Designing a minibinder for an XRE family transcriptional regulator

How does a small helical protein hold a surface that is part oily, part polar and part charged? This site, on an XRE family transcriptional regulator from Pseudomonadota, mixes exposed nonpolar side chains with histidines, hydroxyl groups and both acidic and basic residues. A binder has to cover the nonpolar parts while making up for the water it strips from the rest. All structures and binding effects described here come from computer prediction, and none is measured.

The target sequence: MGEAMSDGKMVPPPEQVKATREAIQIVLGLKITAAQDWCAAALHTSRRSFQQWETGDRSMHPAFFELLKIKVALIEHT

The starting design, a minibinder of 94 residues: NRLSRREREARQVLSFFAVYFENMGDPEFDEAAADIRAYLRGEPLSPAARRRIIRALRRLLRIYRELEEVGAPEDPDENAAIQRRIRQALAILQ

What does G25Y do to the binder loop where G25 makes a backbone hydrogen bond to the target's W53? It is predicted to destabilize the complex severely, and the mutant has no reliable placement on the target. Glycine fits tight spaces and allows unusual backbone angles, and tyrosine may take away either advantage.

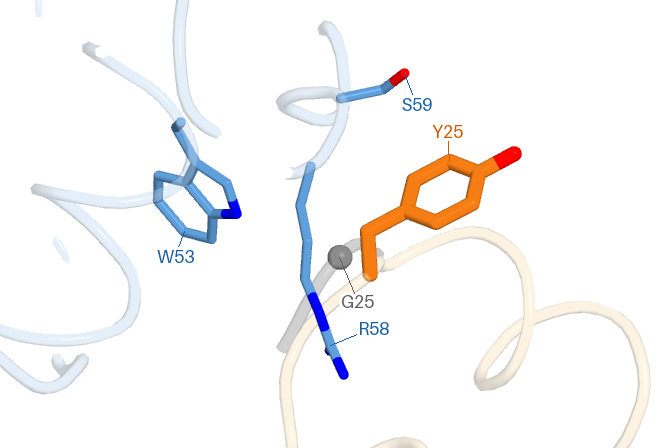
Close-up of G25Y with target residues W53, R58 and S59, showing the old side chain in gray, the new one in orange and the target's residues in blue. Each close-up shows one of several predicted models, with close polar atoms joined by dashes; the discussion ignores those that don't recur across predictions.

How does G25W fare at the same backbone contact with the target's W53? It ranks far lower than the starting design, and its binding mode is uncertain. The large indole ring plausibly finds no room where the loop comes so close to the target.

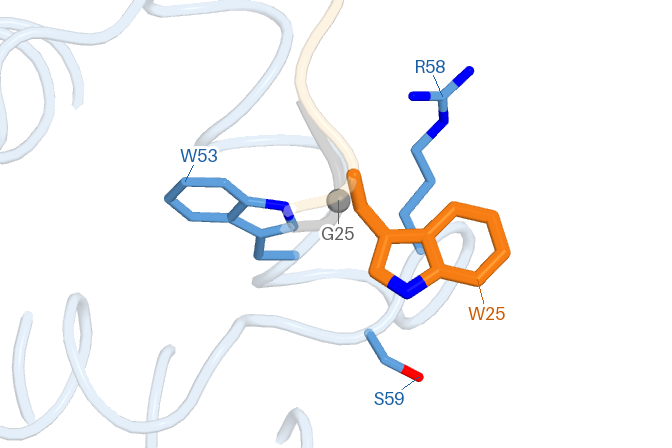
Close-up of G25W with target residues W53, R58 and S59.

What about G25K, which puts a flexible, charged side chain at this contact with W53? The modelled interaction gets much weaker. K25 keeps the backbone hydrogen bond, adds one to the target's R58 and lies against R58 and S59. Elsewhere, binder V70 meets target I70, while binder I63 loses target A63. The new contacts evidently do not pay for replacing glycine, perhaps because a side chain here shifts the binder's seating.

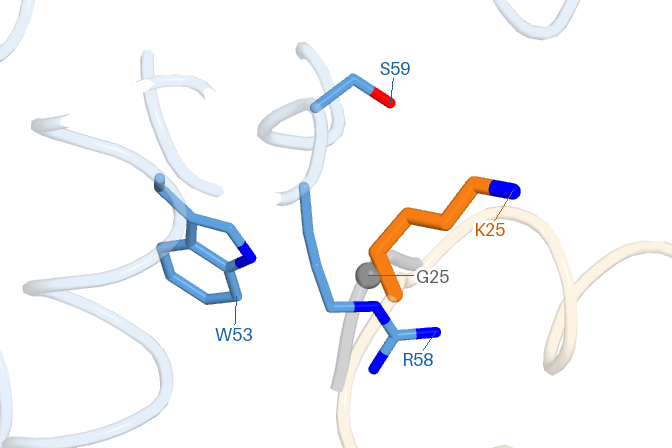
Close-up of G25K with target residues W53, R58 and S59.

Can the branched, nonpolar isoleucine of G25I stand in for the glycine bonded to the target's W53? The mutation is computed to be highly unfavorable, leaving no dependable pose. Aromatic, charged and aliphatic replacements all fare badly, which suggests that the loop needs glycine's small size or backbone freedom.

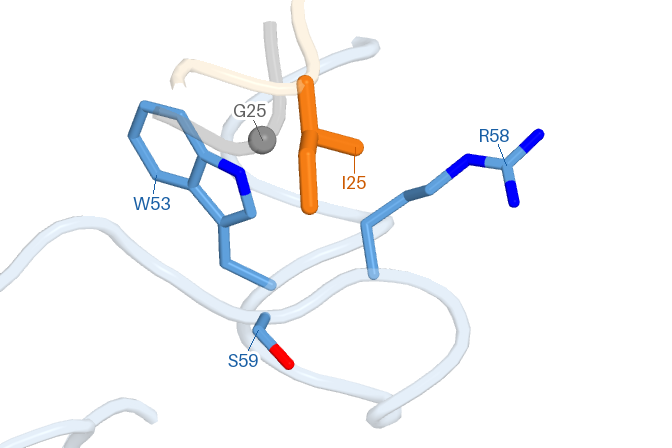
Close-up of G25I with target residues W53, R58 and S59.

What happens with E66R, in the binder's third helix? The original glutamate hydrogen-bonds to the target's H44, rests against H44 and L67, and forms a salt bridge with K71. Reversing its charge is predicted to impair binding greatly, and the model cannot settle on a complex. Arginine probably turns the attraction to K71 into repulsion.

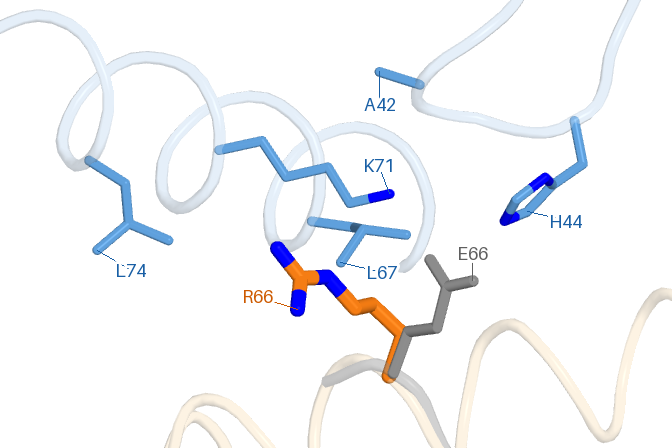
Close-up of E66R, overlaid on the starting design's pose, with target residues A42, H44, L67, K71 and L74.

How does I63Y affect the same helix, where binder I63 nestles against the target's A63 and F64? This mutant ranks far lower, with no trustworthy docked structure. Isoleucine seems to fit this nonpolar patch closely, whereas tyrosine is longer and brings a hydroxyl that would be costly to bury.

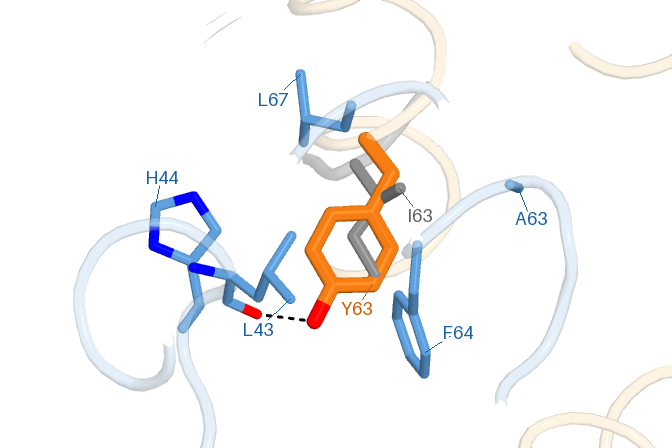
Close-up of I63Y with target residues L43, H44, A63, F64 and L67.

Does P73N matter, given that this binder loop proline only grazes the target's E66? It is predicted to destabilize the complex, though less than the preceding mutations. N73 is just as lightly engaged, and binder V70 and A72 both come to touch target I70. The contacts do not explain the loss, but proline's rigidity may help shape the loop.

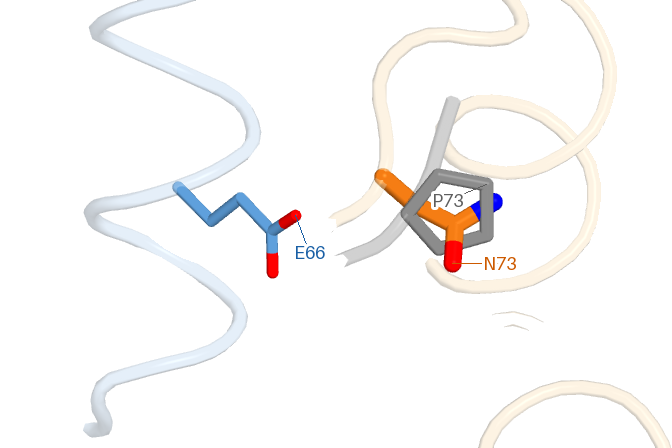
Close-up of P73N with target residue E66.

What follows from D30L, in the binder's second helix, where D30 forms a salt bridge with the target's R58? The modelled interaction gets far weaker, and the binder's position becomes uncertain. Leucine cannot offer the negative charge that R58 likely needs when the binder covers it.

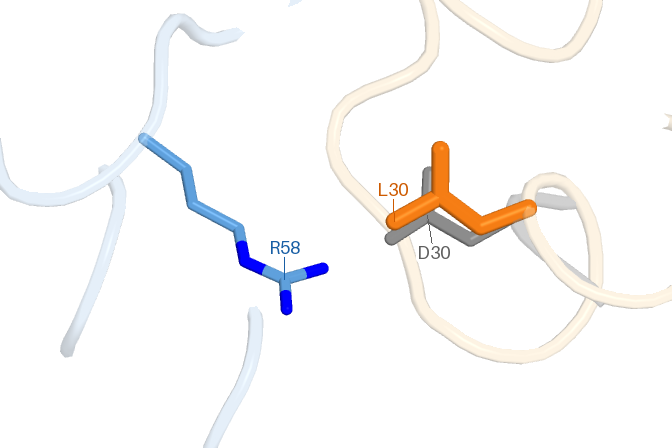
Close-up of D30L with target residue R58.

What is the effect of Y20S, which shrinks a side chain in the binder's first helix that leans on the target's H61? Predicted binding is essentially unchanged, so the starting design is kept. S20 gives up H61 and only brushes the target's D7. The ring's contact apparently contributes little, possibly because binder M24 also covers H61.

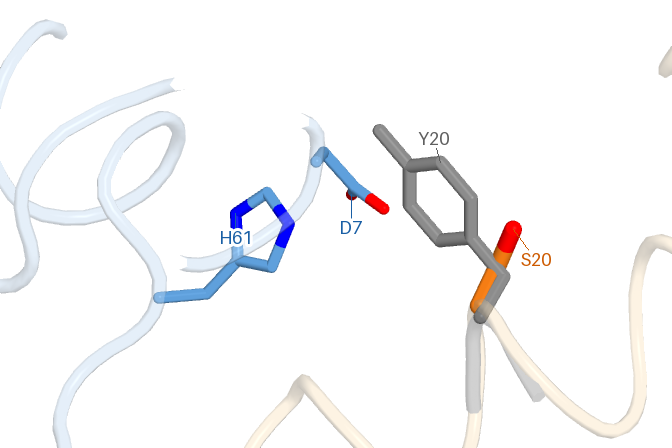
Close-up of Y20S with target residues D7 and H61.

And Y39W, at a position in the binder's second helix with no lasting contact to the target? It ranks about level with the starting design and is not carried forward. W39 also stays clear of the target, which probably explains the indifference. Elsewhere, binder E78 comes near the similarly charged target D7, at no evident cost.

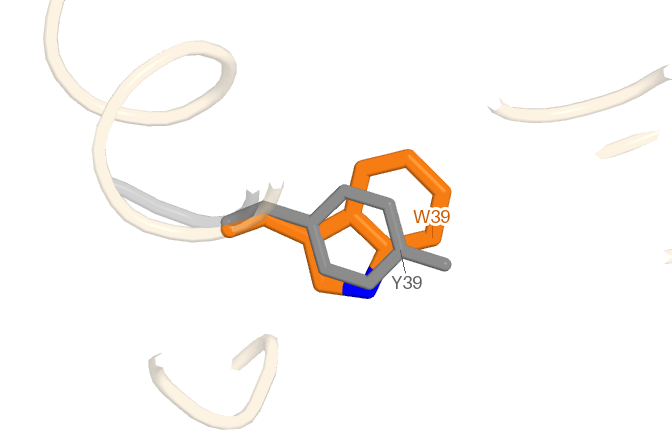
Close-up of Y39W, with no target residue near enough to be drawn.

How does E66K compare, with lysine replacing the binder glutamate that engages the target's H44, L67 and K71? It is computed to be strongly unfavorable, and no convincing arrangement of the two proteins emerges. Lysine and arginine both have long stems that could rest on L67, so their shared result points to charge as the likely problem.

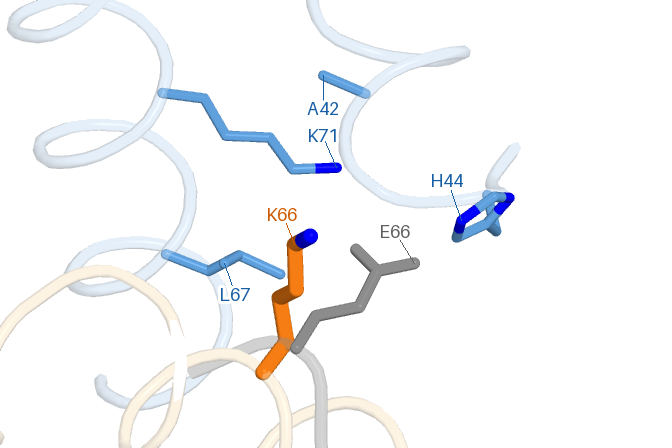
Close-up of E66K with target residues A42, H44, L67 and K71.

Can D30Y trade the binder's salt bridge to the target's R58 for an aromatic ring? The exchange is predicted to impair binding severely. Y30 does lie against R58, as aromatic rings often do with arginine, but the salt bridge is gone. Together with D30L, this suggests that bulk cannot substitute for the carboxylate.

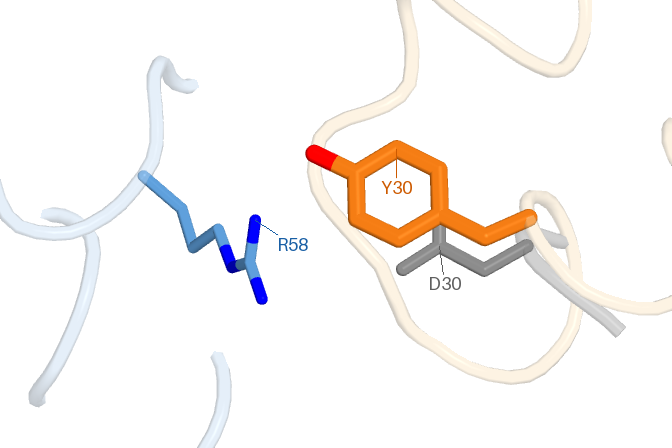
Close-up of D30Y with target residue R58.

What does D26K do in the binder loop, where D26 hydrogen-bonds to the target's T45 and S49? The mutant ranks far below the starting design and has no well-defined pose. Aspartate is a short hydrogen-bond acceptor, well suited to hydroxyl groups. Lysine is a long donor, and its charge may also be unwelcome near the target's R58.

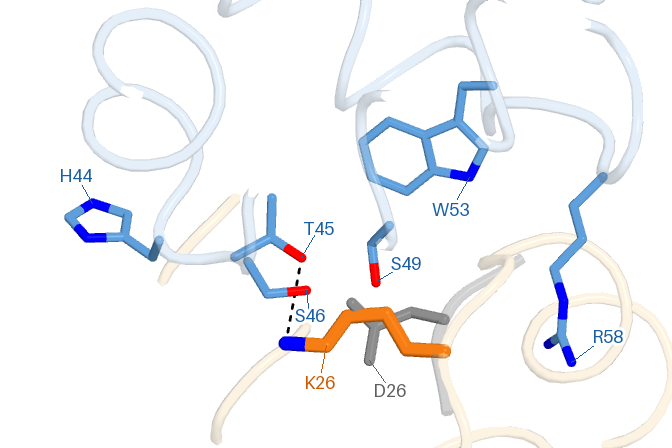
Close-up of D26K with target residues H44, T45, S46, S49, W53 and R58.

How about D26Q, which offers the target's T45 and S49 a neutral amide in place of that aspartate? It is predicted to destabilize the complex greatly, again without a credible binding geometry. Glutamine can accept hydrogen bonds, so polarity alone seems insufficient. Both replacements lengthen the side chain and remove its negative charge, and either change could be responsible.

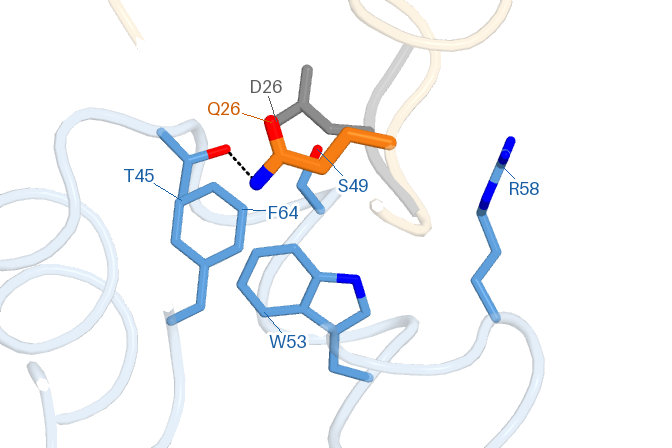
Close-up of D26Q with target residues T45, S49, W53, R58 and F64.

What comes of P27D, at the start of the binder's second helix, where proline makes only glancing contact with the target's S49 and R58? It is predicted to improve binding, and this mutant becomes the best design so far. D27 forms salt bridges with the target's R48 and R58. Farther off, binder V70 meets target I70 and binder E74 pairs with target K9. The gain most likely comes from placing an acid beside the arginines, and aspartate also suits the beginning of a helix.

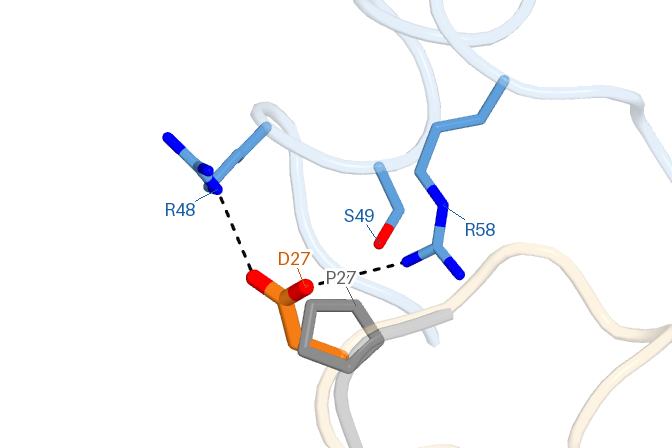
Close-up of P27D with target residues R48, S49 and R58.

What does V70L do on top of P27D, where V70 in the binder's third helix touches the target's I70? The modelled interaction gets stronger than in the best design so far, and the mutation is kept. L70 rests against the target's K71 and L74 instead, while the salt bridge from binder E74 to target K9 disappears. Leucine's longer reach probably lets it cover L74 and the hydrocarbon stem of K71, and it favors a helix more than valine does.

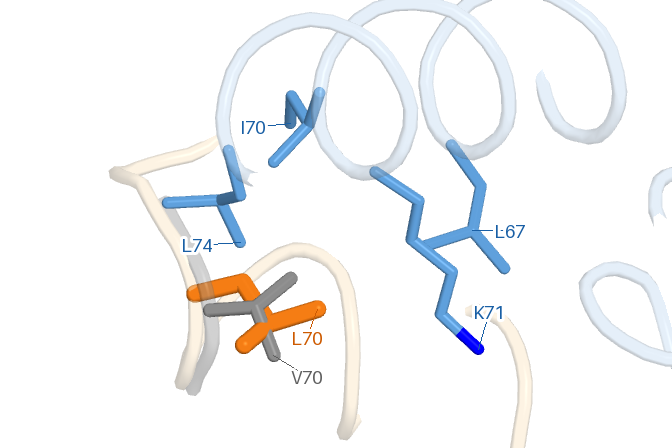
Close-up of V70L with target residues L67, I70, K71 and L74.

The best design overall is P27D/V70L, which ranks far higher than the starting design and has a confidently predicted interface.

Its sequence: NRLSRREREARQVLSFFAVYFENMGDDEFDEAAADIRAYLRGEPLSPAARRRIIRALRRLLRIYRELEELGAPEDPDENAAIQRRIRQALAILQ

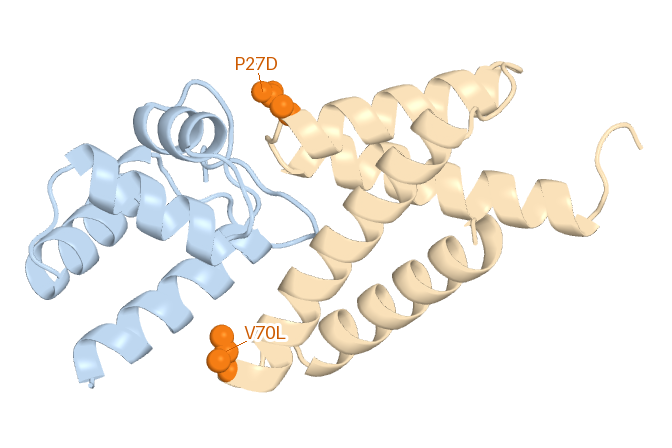
The whole final complex, with the target in pale blue, the binder in pale orange and the side chains that differ from the start as orange spheres.

What, then, does this target want from a binder? The predictions favor acids facing its polar and basic residues: binder D26 at target T45 and S49, D27 at R48 and R58, D30 at R58, and E66 at H44 and K71. They favor glycine at binder position 25, whose backbone bonds to target W53, and proline over asparagine at position 73. Along the target's nonpolar stretch they favor aliphatic side chains of fitting size, with binder I63 against target A63, F64 and L67, and binder L70 against target K71 and L74.

Other contacts in the final model are untested by mutation, including binder M24 and F29 on target F64, R59 and R62 on H44, and Y64 on A63. Binder positions 20 and 39 tolerate the replacements tried, with no predicted gain. The predictions argue against a large side chain at binder position 25, tyrosine at 63, a positive charge at 66, and giving up the aspartates at 26 and 30, even where the replacement makes contacts of its own.